Scientist: This largely helical site mixes greasy leucine, methionine and isoleucine with charged lysine and arginine and polar asparagines. How can an antibody cover the former while satisfying the latter?

The target is a GatB/Yqey family protein from Elusimicrobiota: MINKLKEDLKIYMKAQDIEKLNVVRGILNEINIRDMKNIKITDDEILKVLRSELKKRKESIESFEKGGRQDLIDKEKREIDVINKYLPSEITDDDLFAKVKAAADASADKSFGVVMKAAIAALNGAADGKRISAAVKKVLENK

The starting antibody Fv is: VH: EVQLVESGGGLVQPGGSLRLSCAASGLNFMLYDVSWVRQAPGKGLEWVSVFSFEGNTNNADSVKGRFTISRDNSKNTLYLQMNSLRAEDTAVYYCARAFLPGVFDVWGQGTTVTVSS VL: DIQMTQSPSSLSASVGDRVTITCRASQSIGNGLNWYQQKPGKAPKLLIYAASSLQSGVPSRFSGSGSGTDFTLTISSLQPEDFAIYYCQESVGEDGATTFGPGTKVDIK

Here is the predicted structure of the unmutated complex.
């Protein structure tokens, strides 16, 4: 994962693709900050950086939509596309349900809040909170 | 804030040596090409040496064989080892970051090297 | 080796004047031409890169044009803070080597 980011940095510098270059440099800079704090740089840690950078841009889009600034929205969307290149495909509904069910089965307390907390930890950002919440509700449903 | 601070300049006799340092704050040298650029008194700008983000180096013909650029990633510091100094090496030496190859968007304030007998 | 020339070597102008400075490369450099401003006792400051791209934070009265061998820096309405030396620079070498022009001094009249 880190090697692909470094290779793309070279590609974007040679191409003078400033927009993509700046996105990749920002990602690598955040990884370096964690490395300087002696945080072990694992694929999971890199995924945290990627998801944080993605979240920032989605929040910016929501703000710009309220202000009607389509040019800024389009820029943020292009940067999101660059970040998504490095993220794994989203977890399938079947795999999501299986992980949520396993978390619920391992919890002595079957309340929504406890199972939700356990499911978030088990999924480690592989699905957004709305998908996880829906899966937790479905798992806890008895008919 | 991004800053580059040069040090190590001084007065030296012809044939002598100096080592210049460029300490960076607010930026990671490993993500950028970084160069030394010099300016003799009353003269224009002259590129001296580059350390690419990939670790490759190149020197201007006027200093090849005499100057060696290096980088210490753990200290975020660039060095210029200057040997066999000549009067024409007298200049202010700037450290400069390139956001694209050869395009210097961040400069230090310079350190002065005077080569005089 | 690419040689760079600038014209004029110096000029005097009044606040509000339109100023043009030219730069010529000894061989085609495409759009690989940058412009820098340097004030006395200060480091250079990037104004223009890729012939015509304005660096962030640089006033819009600065503009660059040209390609190939002939390039122009224009200051549309000269301000008191614009009195400086202006350098062009080619940055097309794959090995990171680069050449600056000799500079153009802009003085207040």
């Amino acid at each position: 994962m880190i090697n692909k980011l470094k290779e793309d940095l070279k590609i974007y510098m040679k191409a003078q693709d400033i927009e993509k270059l700046n996105v990749v440099r920002g990602i690598l800079n955040e990884i370096n900050i964690r490395d300087m704090k002696n945080i072990k740089i694992t694929d999971d840690e890199i995924l945290k950086v990627l998801r944080s950078e993605l979240k920032k841009r989605k929040e910016s889009i929501e703000s710009f939509e309220k202000g009607g600034r389509q040019d800024l929205i389009d820029k943020e969307k292009r940067e999101i596309d660059v970040i998504n290149k490095y993220l794994p495909s989203e977890i399938t509904d079947d795999d999501l349900f299986a992980k949520v069910k396993a978390a619920a089965d391992a919890s002595a307390d079957k309340s929504f809040g406890v199972v939700m907390k356990a499911a978030i930890a088990a999924l480690n950002g592989a699905a957004d909170g709305k998908r996880i919440s829906a899966a937790v509700k479905k798992v806890l449903e008895n008919k | 804030e991004v800053q580059l601070v040069e040090s190590g300049g001084g007065l030296v006799q012809p044939g002598g040596s100096l080592r210049l340092s460029c300490a960076a704050s607010g930026l990671n040298f490993m993500l950028y090409d970084v160069s030394w650029v010099r300016q003799a008194p009353g003269k224009g700008l002259e590129w001296v040496s580059v350390f690419s983000f990939e670790g490759n180096t190149n020197n201007a013909d006027s200093v090849k064989g005499r100057f060696t650029i290096s980088r210490d990633n753990s200290k975020n510091t660039l060095y210029l080892q200057m040997n066999s100094l000549r009067a024409e090496d007298t200049a202010v030496y700037y450290c400069a970051r390139a956001f694209l190859p050869g395009v210097f968007d961040v400069w230090g304030q310079g350190t002065t090297v005077t080569v005089s007998s | 080796d690419i040689q760079m020339t600038q014209s004029p070597s110096s000029l005097s102008a009044s606040v509000g004047d339109r100023v043009t400075i030219t730069c010529r490369a000894s061989q085609s450099i495409g759009n690989g031409l940058n412009w820098y401003q340097q004030k006395p006792g200060k480091a250079p400051k990037l104004l223009i890169y890729a012939a015509s791209s304005l660096q962030s934070g640089v006033p819009s009265r600065f503009s660059g044009s040209g390609s190939g061998t002939d390039f122009t820096l224009t200051i549309s309405s000269l301000q008191p803070e614009d009195f400086a030396i202006y350098y062009c620079q080619e940055s097309v070498g794959e090995d990171g080597a680069t050449t600056f022009g000799p500079g153009t001094k802009v003085d207040i009249k």

Colleague: Every structure and outcome here is computed, and none is measured. Numbering runs sequentially along each chain, and each round builds on the best design so far, the parent sequence.

Scientist: Suppose heavy-chain p.Asn28Ser + p.Phe53His are introduced. What happens to binding?

Colleague: It is predicted to weaken, so the parent sequence stays. Phe53 rests against target Leu9, Lys10 and Met13, while Asn28 grazes target Asn29 and Asn32. Histidine may be too polar for that first patch, but the variant cannot be placed reliably, and either replacement could be responsible.

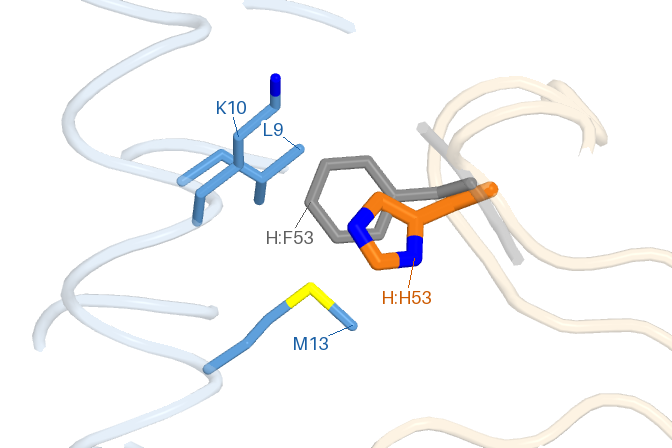
Heavy-chain p.Phe53His is shown with the old side chain gray, the new one orange, and target Leu9, Lys10 and Met13 blue. Throughout, dashed lines are the polar contacts of just the one model drawn; the text follows the consensus of the predictions, so the two can differ.

Scientist: Would heavy-chain p.Tyr32Glu + p.Leu100Val be a step backward?

Colleague: Yes, predicted binding worsens sharply. Tyr32 lies against target Arg25, and Leu100 against target Gln16 and Ile18. The new contacts are uncertain, but both smaller side chains may sacrifice packing that an opposite charge near Arg25 cannot repay.

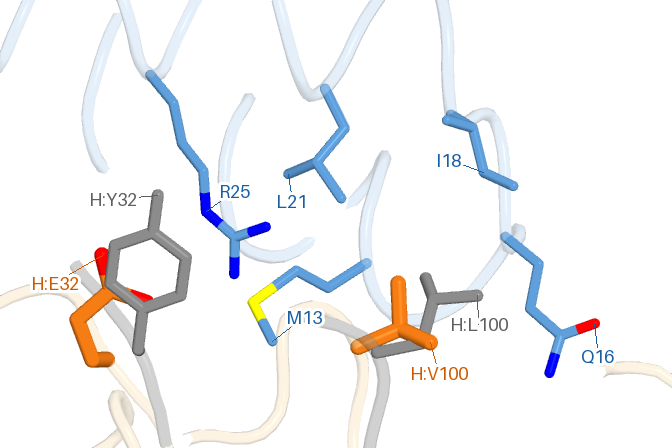
Heavy-chain p.Tyr32Glu + p.Leu100Val are overlaid on the earlier pose, beside target Met13, Gln16, Ile18, Leu21 and Arg25.

Scientist: Could heavy-chain p.Tyr32Phe + p.Phe99Ser weaken the interaction?

Colleague: Unlikely; it is expected to stay similar, and the pair is not adopted. Phe32 still meets target Arg25, suggesting the hydroxyl is dispensable. Ser99 gives up target Ile18 but preserves the backbone hydrogen bond to Arg25.

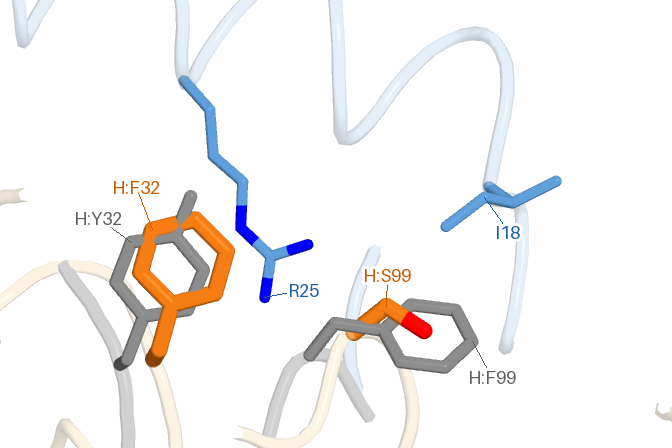
Heavy-chain p.Tyr32Phe + p.Phe99Ser appear with target Ile18 and Arg25.

Scientist: What happens with heavy-chain p.Phe53Trp + p.Leu100Gln?

Colleague: Modelled binding falls steeply, with no dependable arrangement. Tryptophan may crowd target Leu9, Lys10 and Met13, where phenylalanine fits, or glutamine may suit target Ile18 less well than leucine does.

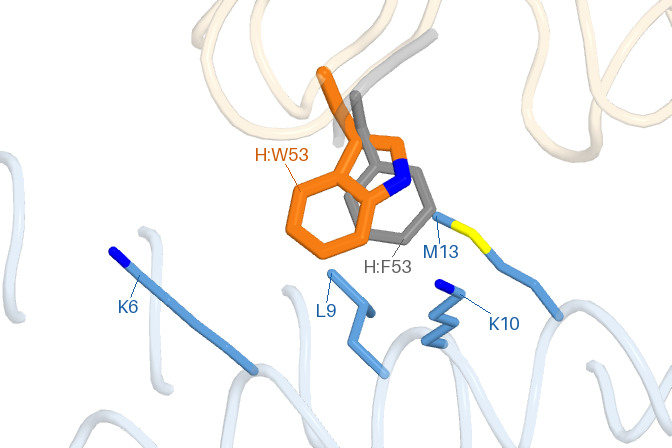
Heavy-chain p.Phe53Trp appears with target Lys6, Leu9, Lys10 and Met13.

Scientist: Would light-chain p.Val92Gly set the binder back?

Colleague: No, it is a predicted step forward and enters the parent sequence. Neither residue at this CDR-L3 position touches the target consistently, so the contacts do not explain the gain.

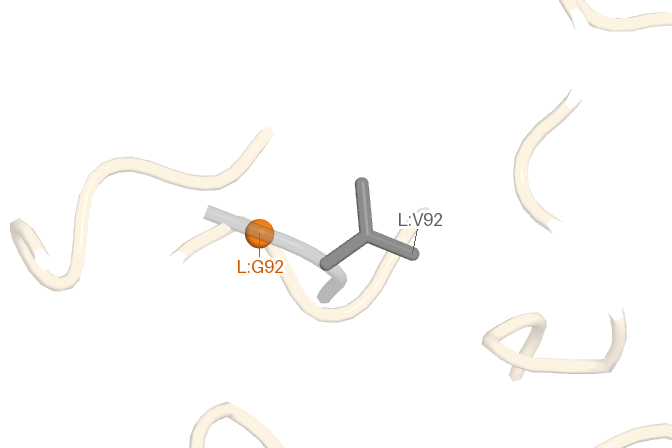
Light-chain p.Val92Gly is shown with the old binder overlaid on the new pose.

Scientist: Could heavy-chain p.Phe99Asp + p.Leu100Ile loosen the interaction?

Colleague: Yes, greatly, according to the prediction. Both original residues lean on target Ile18, and the variant has no trustworthy placement. A charge beside that hydrophobic side chain may be costly, as may isoleucine's different branching.

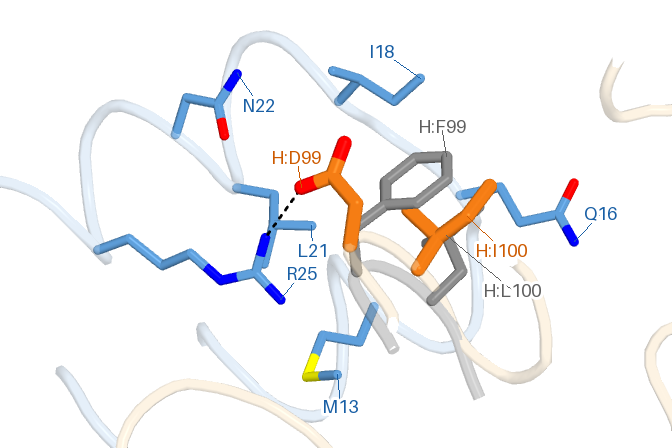
Heavy-chain p.Phe99Asp + p.Leu100Ile appear with target Met13, Gln16, Ile18, Leu21, Asn22 and Arg25.

Scientist: Suppose this round brings heavy-chain p.Phe99Glu + light-chain p.Glu94Gln. What follows?

Colleague: Binding is expected to weaken. Heavy-chain Glu99 retains the contacts with target Ile18 and Arg25 and adds a hydrogen bond to target Asn22. However, light-chain Gln94 loses glutamate's salt bridge to target Lys14. That loss, or the charge near Ile18, may outweigh the new bond.

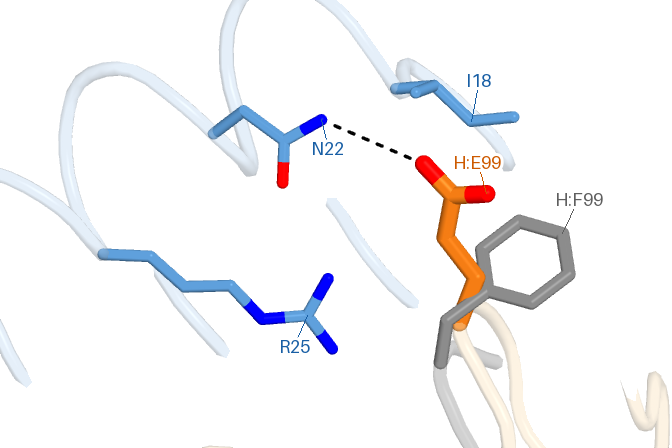
Heavy-chain p.Phe99Glu appears with target Ile18, Asn22 and Arg25.

Scientist: Would heavy-chain p.Tyr32Gln + p.Pro101Trp be a step backward?

Colleague: Yes, a large one in computed binding. The pair removes the ring against target Arg25 and puts a bulky residue where compact proline meets target Met13. Lost packing or a distorted loop is plausible, though the new geometry is unresolved.

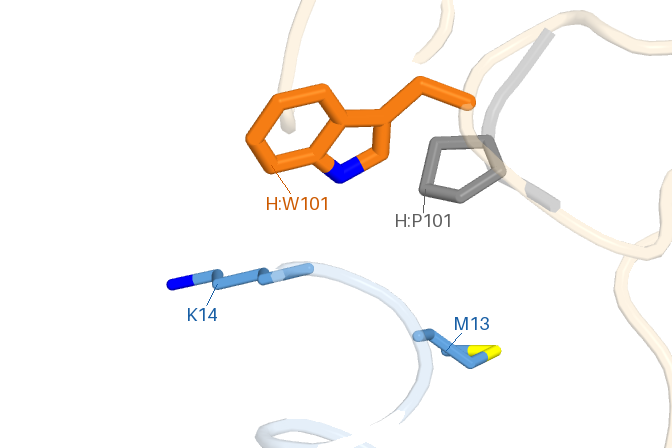
Heavy-chain p.Pro101Trp is overlaid on the earlier pose, beside target Met13 and Lys14.

Scientist: Could heavy-chain p.Glu54Leu weaken the interaction?

Colleague: Yes, that is the prediction. In the parent sequence, Glu54 lies along target Lys10 and forms a salt bridge with it. Leucine only brushes that lysine and cannot pair with its charge, which probably explains the loss.

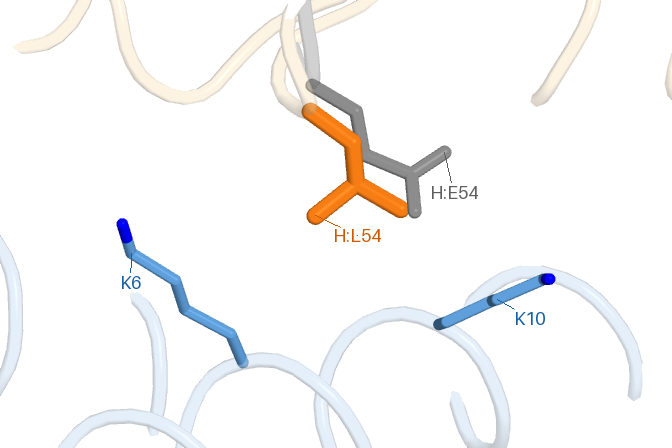
Heavy-chain p.Glu54Leu appears with target Lys6 and Lys10.

Scientist: What would heavy-chain p.Asn28Gly + p.Phe99Leu do to binding?

Colleague: It is predicted to improve, and both are carried forward. Leu99 keeps phenylalanine's packing against target Ile18 and its backbone bond to target Arg25. Where Asn28 skims target Asn29, Asn32 and Met36, Gly28 skims only Asn29. Heavy-chain Leu27 and Met30 now settle against target Asn29 and Asn32 respectively, although heavy-chain Pro101 leaves target Met13. Glycine may let CDR-H1 approach more closely, but the credit belongs to the pair.

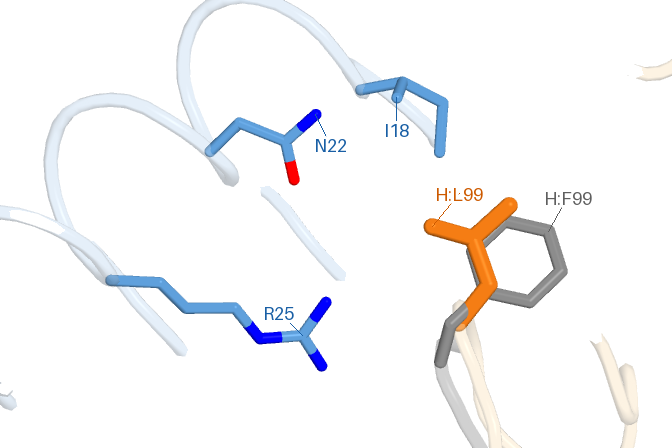
Heavy-chain p.Phe99Leu appears with target Ile18, Asn22 and Arg25.

Scientist: Would heavy-chain p.Tyr32Arg + p.Leu99Ile be a setback?

Colleague: Yes, predicted binding is far worse. Ile99 keeps leucine's contacts. Arg32 still lies against target Arg25 but brings positive charges together, and heavy-chain Leu31 loses its packing with target Asn29. Repulsion is the likelier cause, though isoleucine could contribute.

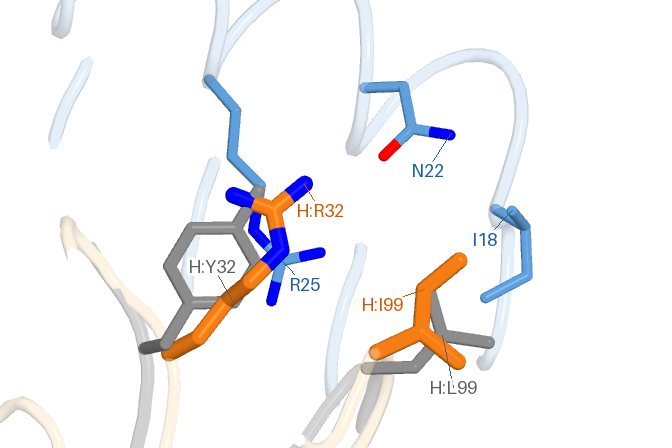
Heavy-chain p.Tyr32Arg + p.Leu99Ile appear with target Ile18, Asn22 and Arg25.

Scientist: Could light-chain p.Thr98Val weaken the interaction?

Colleague: Unlikely; modelled binding stays similar, and the parent sequence stands. Neither threonine nor the similarly shaped valine makes lasting contact with the target.

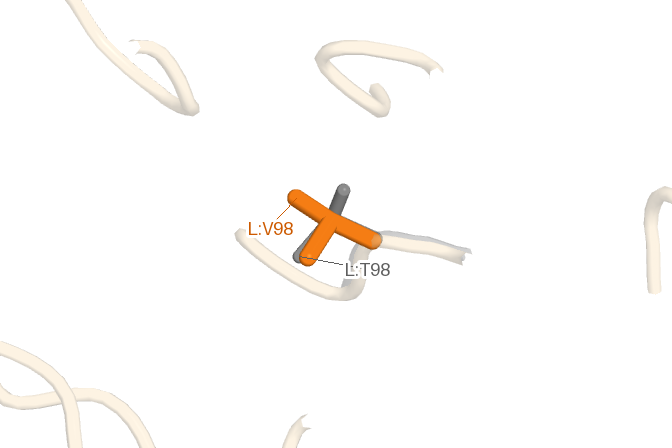
Light-chain p.Thr98Val is shown with no target residue close enough to draw.

Scientist: Suppose heavy-chain p.Leu27His is introduced. What happens?

Colleague: Little change is predicted, so leucine stays. Both side chains rest on target Asn29, suggesting some tolerance here, although heavy-chain Leu31 loses its packing against target Arg25.

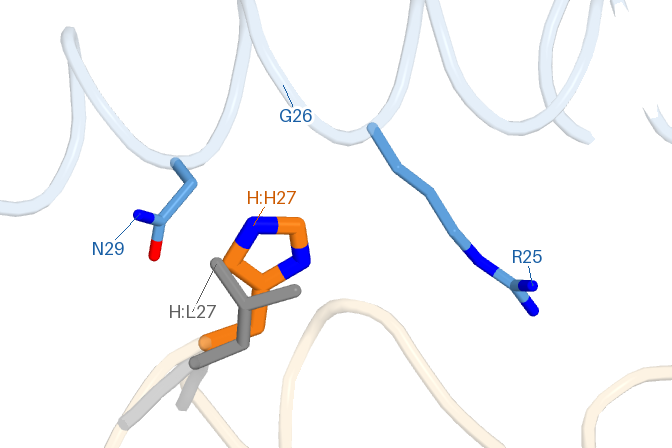
Heavy-chain p.Leu27His appears with target Arg25, Gly26 and Asn29.

Scientist: Would heavy-chain p.Leu31Gly + light-chain p.Tyr49Gly be a step backward?

Colleague: No, a computed step forward, and both join the parent sequence. Heavy-chain Gly31 surrenders packing against target Arg25, Leu28 and Asn29 but keeps the backbone bond to Arg25. Light-chain framework position 49 loses target Ile18, and heavy-chain Leu100 loses target Met13. In exchange, heavy-chain Phe29 and Met30 gain backbone hydrogen bonds to target Asn29, and Met30 reaches target Leu28. Removing bulk may let CDR-H1 nestle against the helix, though neither replacement is tested alone.

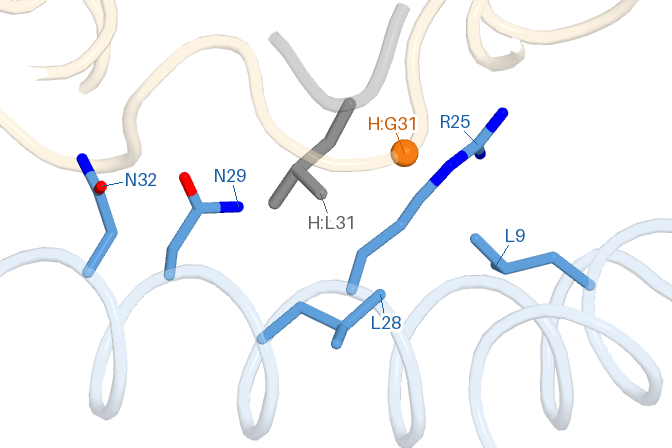
Heavy-chain p.Leu31Gly appears with target Leu9, Arg25, Leu28, Asn29 and Asn32.

Scientist: Could heavy-chain p.Met30Asn + p.Pro101Val weaken the interaction?

Colleague: Yes, it is expected to weaken. Met30 lies across target Leu28, Asn29 and Asn32, with a backbone bond to Asn29, whereas Asn30 holds no stable contact and the binder sits differently. Val101 meets target Met13 as proline does in the parent sequence. Losing methionine seems the likelier cause, but valine could also alter its loop.

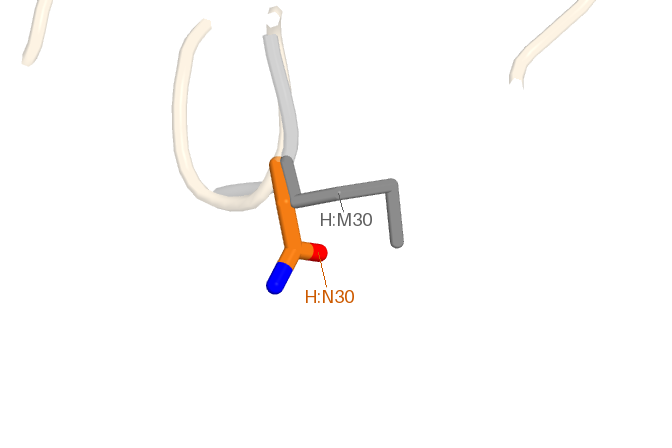
Heavy-chain p.Met30Asn is shown with the old binder overlaid on the new pose.

Scientist: Which design comes out best overall?

Colleague: The one carrying heavy-chain p.Asn28Gly + p.Leu31Gly + p.Phe99Leu and light-chain p.Tyr49Gly + p.Val92Gly. It is predicted to be far better than the start, with moderate confidence in its interface.

Its sequence is: VH: EVQLVESGGGLVQPGGSLRLSCAASGLGFMGYDVSWVRQAPGKGLEWVSVFSFEGNTNNADSVKGRFTISRDNSKNTLYLQMNSLRAEDTAVYYCARALLPGVFDVWGQGTTVTVSS VL: DIQMTQSPSSLSASVGDRVTITCRASQSIGNGLNWYQQKPGKAPKLLIGAASSLQSGVPSRFSGSGSGTDFTLTISSLQPEDFAIYYCQESGGEDGATTFGPGTKVDIK

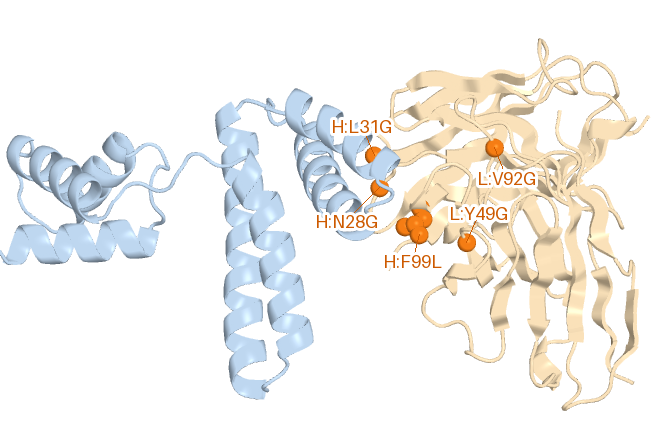
The whole final complex shows the target pale blue, the binder pale orange, and side chains differing from the start as orange spheres.

Scientist: So what does this target want from a binder?

Colleague: The predictions favor an interface carried by the heavy chain. Its CDR-H1 makes backbone hydrogen bonds with target Arg25 and Asn29, with glycines at 28 and 31, a long hydrophobic Met30 against target Leu28, and an uncharged aromatic ring at 32 against Arg25. Heavy-chain Phe53 covers target Leu9, Lys10 and Met13, while neighbouring Glu54 supplies a negative charge for that lysine. Heavy-chain Leu99, Leu100 and Pro101 provide modestly sized hydrophobic cover around target Ile18 and Met13. In the light chain, the predictions favor glycine at 92, and possibly glycine at 49 and glutamate at 94.

They disfavor trading heavy-chain Glu54 for a hydrophobic residue. Less certainly, because those replacements come in pairs, they argue against these heavy-chain choices: a charged or amide side chain at 32, an acid at 99, histidine or tryptophan at 53, and disturbing Met30, Leu100 or Pro101.